Mutating a minibinder against a phage terminase small subunit

The target was a P27 family phage terminase small subunit from Brevundimonas, or possibly one domain of it. The binding site combined a helical surface with neighbouring strands and loops, and the binder was an 81-residue minibinder.

Target sequence: MTINNAGYLKAPAQLSKQAKKVWSEQVKAQPEGYFTPADGPSLEALVTAICSLRDANRTLEENGSMYSVGSQGQLIIHPAARIQNDAIRLINQTSQRLAIDPTSRKAQSGQPADDDAGEIGGLLA

Starting binder sequence: SEEEASEIVNDKFNAMLDMMDEPPKDLKELEKAMDKVKRLIKAISKTGLSPLQLYLARYYFSRLQGHEKFLEEIEKKKKKS

Predicted starting complex, target first:
Amino acid sequence: MTINNAGYLKAPAQLSKQAKKVWSEQVKAQPEGYFTPADGPSLEALVTAICSLRDANRTLEENGSMYSVGSQGQLIIHPAARIQNDAIRLINQTSQRLAIDPTSRKAQSGQPADDDAGEIGGLLA
Amino acid sequence: SEEEASEIVNDKFNAMLDMMDEPPKDLKELEKAMDKVKRLIKAISKTGLSPLQLYLARYYFSRLQGHEKFLEEIEKKKKKS
Repeated sequence: MTINNAGYLKAPAQLSKQAKKVWSEQVKAQPEGYFTPADGPSLEALVTAICSLRDANRTLEENGSMYSVGSQGQLIIHPAARIQNDAIRLINQTSQRLAIDPTSRKAQSGQPADDDAGEIGGLLA
Repeated sequence: SEEEASEIVNDKFNAMLDMMDEPPKDLKELEKAMDKVKRLIKAISKTGLSPLQLYLARYYFSRLQGHEKFLEEIEKKKKKS
């Protein structure tokens, strides 16, 4: 993986258009040079999980439920619900590994988290 | 302290992750799950420490809200018989 002229880690070429857009949003949410080539695999995992979360959410919205109903009325967990849960876990785990939470910056500034959803807002727009 | 608050929020978030493995099966369970996630959202918001966990918790809360209509229909069908 390489760094561009602005100091941002470049997205792998094989990522989808959607994933490349999410990559750009995540990189731009941090200071220049924050991500290094060593972070590439974790950032790719994060970006992929965000795309999976969005896709699973769309499926669950169309289904209207986290369950399917079996032939005897039993509730069977919808596959998209399992995908969404896995994506949420992976996003949380990779973000902790990448240290992208603003905890240290926030502690120093004393600023409330007003509008911080904008840094992650690309996830749930 | 900030470290203690962060650990408490993270513990509550992990509890939400565990709860997601067994989504609510009736309206009573749904109300309890929504209450727990709403309280988690409020706790995270007060600290300002984890905008990502706040975002994810709001994501799941929205899913629970969308689930209510399904459970209402299931309960209606049970009463028809």

All structures here were computed, so every effect on binding is a prediction rather than a measurement.

At the start, the binder's first helix lay against target N85, I88, R89 and N92, and the following loop touched target Y67 and L75. Its third helix ran from target I91 past M66 to the strands. Each trial made one mutation in the reference, meaning the best design so far, which was initially the starting binder.

In trial 1, L17D was predicted to be severely damaging. The leucine, in the binder's first helix, had rested against target R89 and shared a backbone hydrogen bond with it. With aspartate, the binder could not be placed reliably. An acid beside an arginine might seem attractive, but the result suggested that nonpolar contact mattered more here.

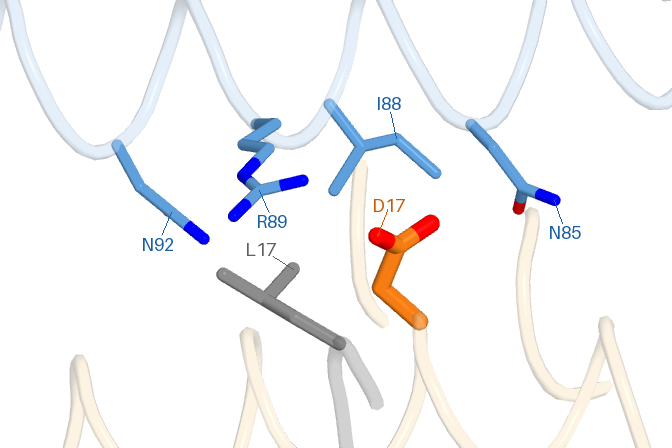
Binder mutation L17D is shown with the old side chain in gray, the new one in orange, and target N85, I88, R89 and N92 in blue. In every panel, a dashed line is a polar contact in that particular model; some don't hold up in repeat predictions, and the text doesn't count them.

Trial 2 introduced R63I in the third helix, and the modelled interface deteriorated. Arginine had formed a hydrogen bond with target N57 and lain against target L60 and M66. Isoleucine touched target M66 and Q84, but its side chain could not hydrogen bond, and binder Y60 lost contact with target M66. A short, branched hydrocarbon was apparently a poor substitute for a long, charged side chain.

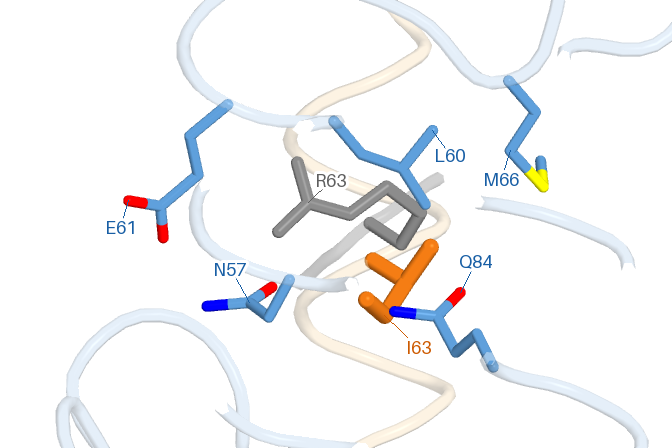
Binder mutation R63I is shown with target N57, L60, E61, M66 and Q84.

R63E, in trial 3, was far inferior by the score. Glutamate kept only the contact with target M66, and a new salt bridge between binder E2 and target K106 did not compensate. Since target E61 lay nearby, repulsion between acids may explain why reversing the charge cost more than removing it.

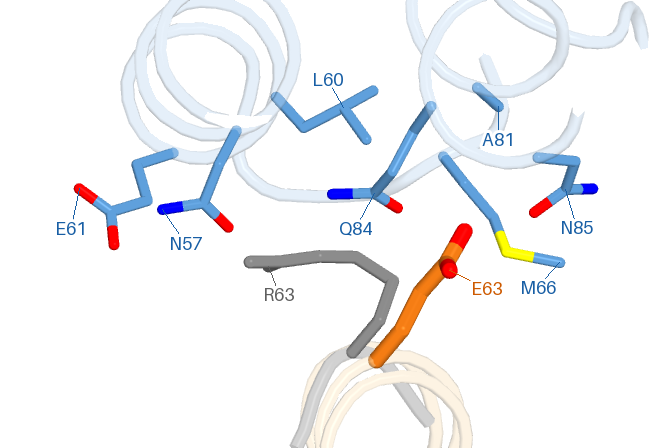
Binder mutation R63E appears among target residues including N57, L60, E61 and M66.

With L17K in trial 4, the modelled interface deteriorated sharply. No dependable arrangement of the complex emerged, so the lysine's contacts were unknown. Both charges had now failed in place of the leucine beside target R89, which pointed to the loss of hydrophobic packing more than to the sign of the charge.

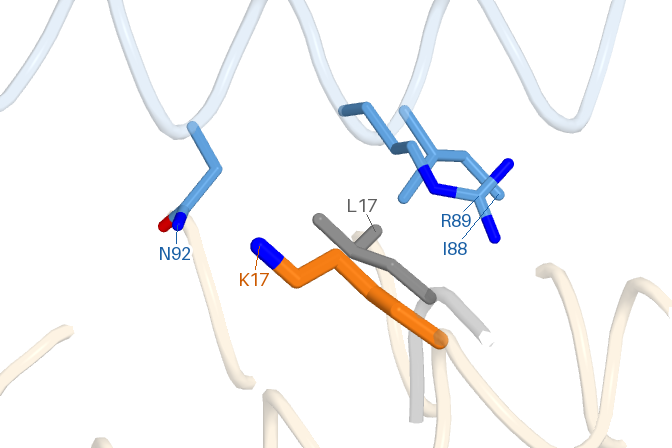
Binder mutation L17K is shown beside target I88, R89 and N92.

Trial 5 tested F13N in the first helix, a mutation predicted to be highly damaging. Phenylalanine had lain against target N92, whereas the asparagine variant had no trustworthy placement on the target. The broad ring probably supplied a packing surface that a small amide could not, even opposite a polar residue.

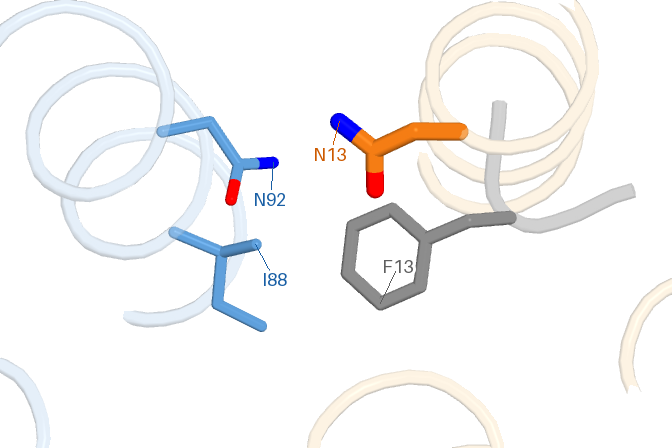
Binder mutation F13N is shown with target I88 and N92.

In trial 6, S50H was predicted to be tolerated, with no clear gain, and the reference stayed the same. Serine, in the loop before the third helix, had only grazed target D101, and histidine did likewise. Binder Y60 lost its contact with target M66 at no evident cost.

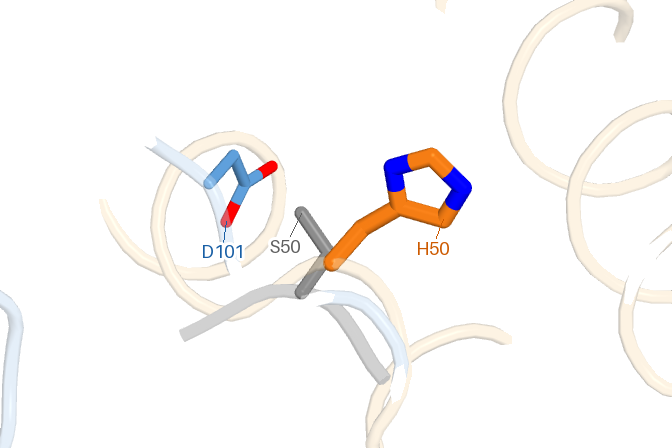
Binder mutation S50H appears next to target D101.

L52Q, in trial 7, was inferior by the score. This leucine, early in the third helix, had nestled against target I91 and I120. Glutamine touched target S95 instead, while binder L64 gained contact with target M66. Giving up a hydrophobic match with the isoleucines was the likely cost.

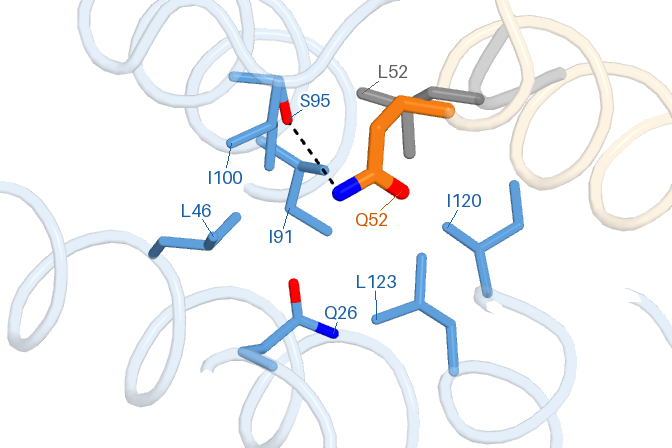
Binder mutation L52Q is shown among target residues including I91, S95 and I120.

Trial 8 made S50A, and the modelled interface improved. Alanine, like serine, only brushed target D101, so the local contacts did not explain the gain. Elsewhere, binder Y59 acquired a hydrogen bond to target Q84 and contact with target I88, while binder L56 left target N92. The effect may have been indirect, through the seating of the third helix. S50A was carried forward in the new reference.

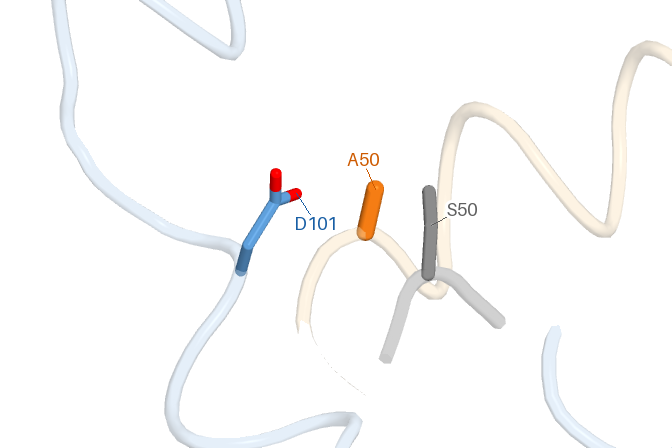
Binder mutation S50A appears next to target D101.

In trial 9, I74Y was predicted to be advantageous. Isoleucine, late in the third helix, had scarcely reached target L75. Tyrosine lay against target V69 and L75 and formed a hydrogen bond with the backbone of target G73. A ring with a polar tip plausibly suited strands offering both nonpolar side chains and an accessible backbone.

The binder also shifted. Its N10 gained a hydrogen bond to target N92, and its F13 and L17 met target I88, while its M20 left target N85 and I88. The gain may therefore have extended beyond the tyrosine's own contacts. The reference now carried S50A and I74Y.

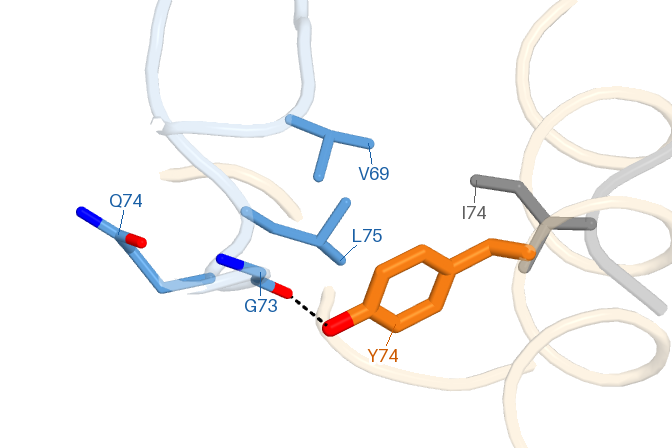
Binder mutation I74Y is shown with target V69, G73, Q74 and L75.

Trial 10 tried Y74R, which was inferior to the new reference by the score. Arginine preserved the hydrogen bond to the target G73 backbone and the contact with target L75, but not that with target V69. Binder R63 gained contact with target L60, while binder M20 and Y55 parted from target M66 and G121, respectively. The comparison suggested that the ring's packing contributed something beyond the hydrogen bond.

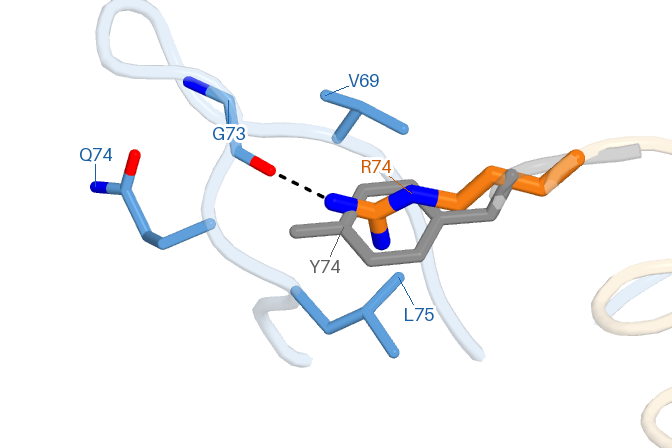
Binder mutation Y74R is shown near target V69, G73 and L75, with the old binder laid onto the new pose.

The modelled interface deteriorated greatly with F70M in trial 11. From the third helix, phenylalanine had covered target S65, Y67, S68 and L75, of which methionine retained only Y67 and S68. Binder F13, M20 and Y55 also lost contacts. A flexible chain, although hydrophobic, seemed unable to span this patch as the flat ring had.

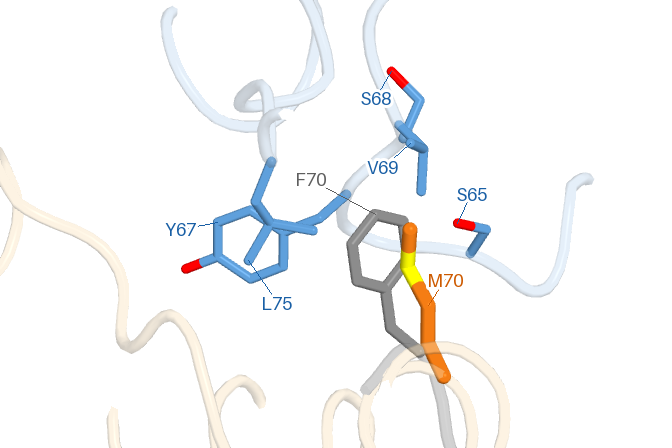
Binder mutation F70M is shown near target S65, Y67, S68 and L75, with the old binder superimposed on the new pose.

R63K, in trial 12, was about level by the score and was not retained. In this reference, arginine's only steady contact was with target M66, and lysine reproduced it. Together with the isoleucine and glutamate results on the starting binder, this suggested a preference for a long, positively charged side chain.

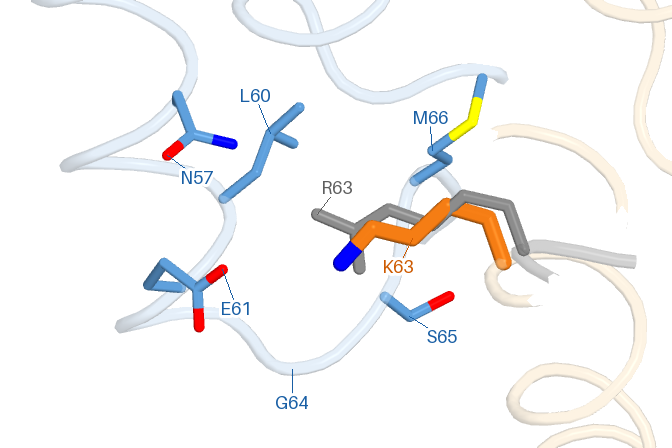
Binder mutation R63K appears among target residues including N57, L60, E61 and M66.

Trial 13 introduced S6R in the first helix and left the modelled interface about as good as before. Neither serine nor arginine made a persistent contact with the target, so the added charge had no evident partner. Binder Y55 lost contact with target G121, and the reference was unchanged.

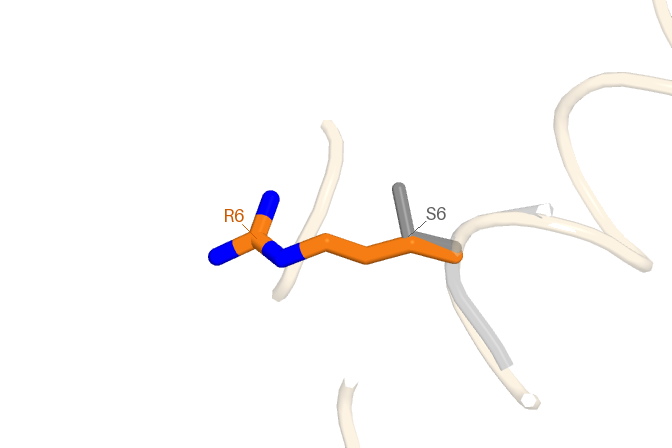
Binder mutation S6R is shown with no target residue close enough to be drawn.

In trial 14, Y59T was predicted to be strongly damaging. The tyrosine, midway along the third helix, had both touched target Q84 and hydrogen bonded to it. Threonine kept the contact without the bond. The binder shifted, returning its M20 to target N85 and I88 while its N10 lost target N92 and its F13 and L17 lost target I88. Threonine's hydroxyl probably lacked the reach to stand in for tyrosine's.

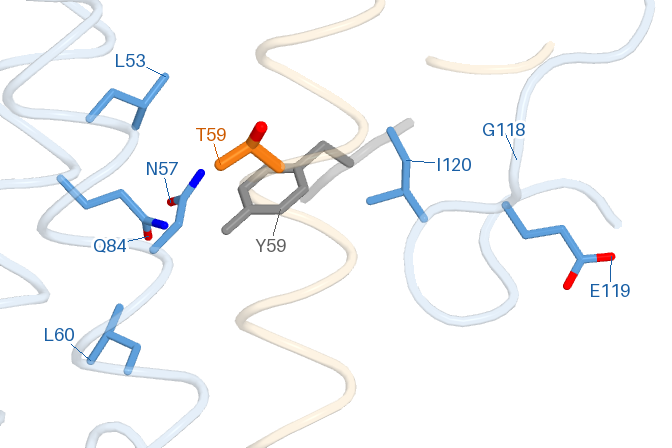
Binder mutation Y59T is shown among target residues including L53, N57, L60 and Q84.

L17S made the modelled interface deteriorate in trial 15. Leucine had been in contact with target I88 and R89. Serine still touched target R89 and had backbone hydrogen bonds with target N85 and R89, but no longer reached I88. The binder moved, bringing its D21 near the like charge of target D86 and breaking the bond from its N10 to target N92. As with the charged replacements, lost hydrophobic packing was a plausible cause.

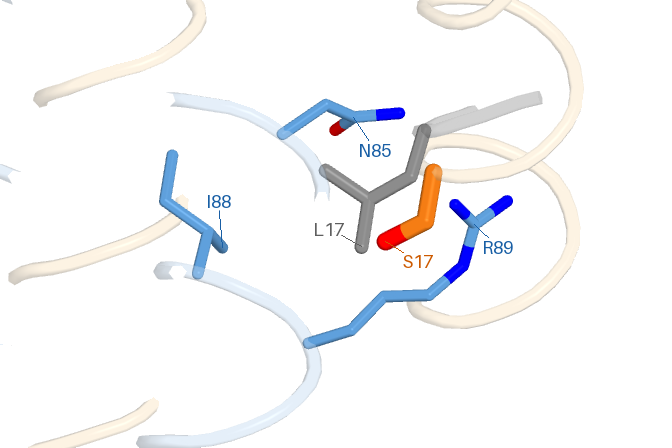
Binder mutation L17S is shown beside target N85, I88 and R89.

Trial 16 tested G66L in the third helix, and the design was far inferior by the score. Glycine had made no lasting contact, whereas leucine touched target L60, E61, G64 and S65. However, the binder shifted, separating its N10 from target N92 and its F13 and L17 from target I88. New contacts from binder E2 to target K106 and binder M20 to target N85 did not make up for this. The added bulk may have pushed the binder out of a better fit.

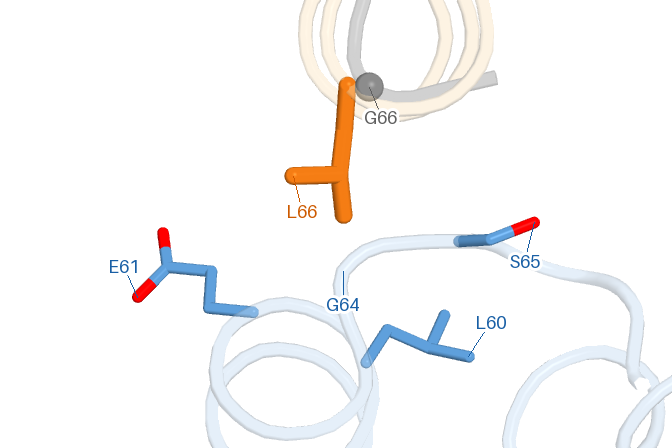
Binder mutation G66L is shown near target L60, E61, G64 and S65, with the old binder laid onto the new pose.

F13L, in trial 17, was predicted to be very damaging. Phenylalanine had spanned target I88 and N92, but leucine reached only N92. The hydrogen bond from binder N10 to target N92 and the salt bridge from binder D18 to target R89 disappeared, and binder M20 moved from target M66 to N85 and I88. With asparagine also failing here, the position appeared to need the ring's size and shape.

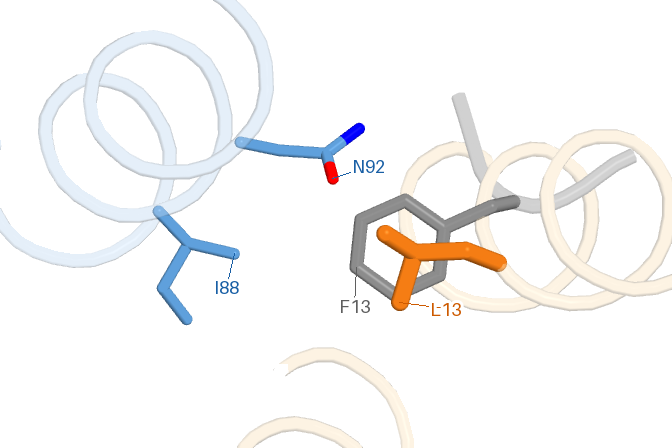
Binder mutation F13L is shown with target I88 and N92.

The best design overall carried S50A and I74Y. It was far superior to the starting binder by the score, and its interface was predicted with confidence.

Final binder sequence: SEEEASEIVNDKFNAMLDMMDEPPKDLKELEKAMDKVKRLIKAISKTGLAPLQLYLARYYFSRLQGHEKFLEEYEKKKKKS

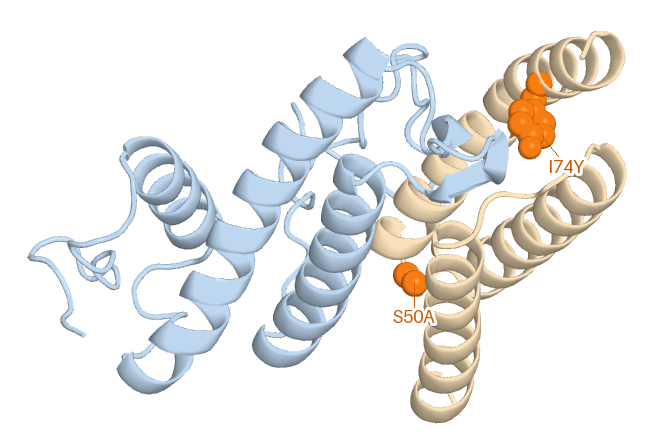
The final complex is shown with the target in pale blue, the binder in pale orange, and the mutated binder side chains A50 and Y74 as orange spheres.

Taken together, the predictions favored a binder that engaged both the target's helical surface and its strands. In the first helix, they favored an aromatic F13 and a hydrophobic L17 against target I88, R89 and N92. Binder N10, D18 and D21 added hydrogen bonds and salt bridges around them, although these positions were never mutated. In the third helix, the preferred residues were a nonpolar L52, a Y59 long enough to hydrogen bond with target Q84, and arginine or lysine at position 63 beside target M66. Toward the strands, aromatic rings fared best, with binder F70 across target Y67 and L75, and binder Y74 reaching target V69 and the G73 backbone. Alanine was preferred at binder position 50, for reasons the contacts left unclear.

The predictions disfavored polar or charged replacements at binder position 17, glutamine at 52, an acid or a branched hydrocarbon at 63, and removal of the rings at 13, 59, 70 and 74. They also favored keeping binder G66 small, since leucine there added local contacts yet gave a much poorer modelled interface.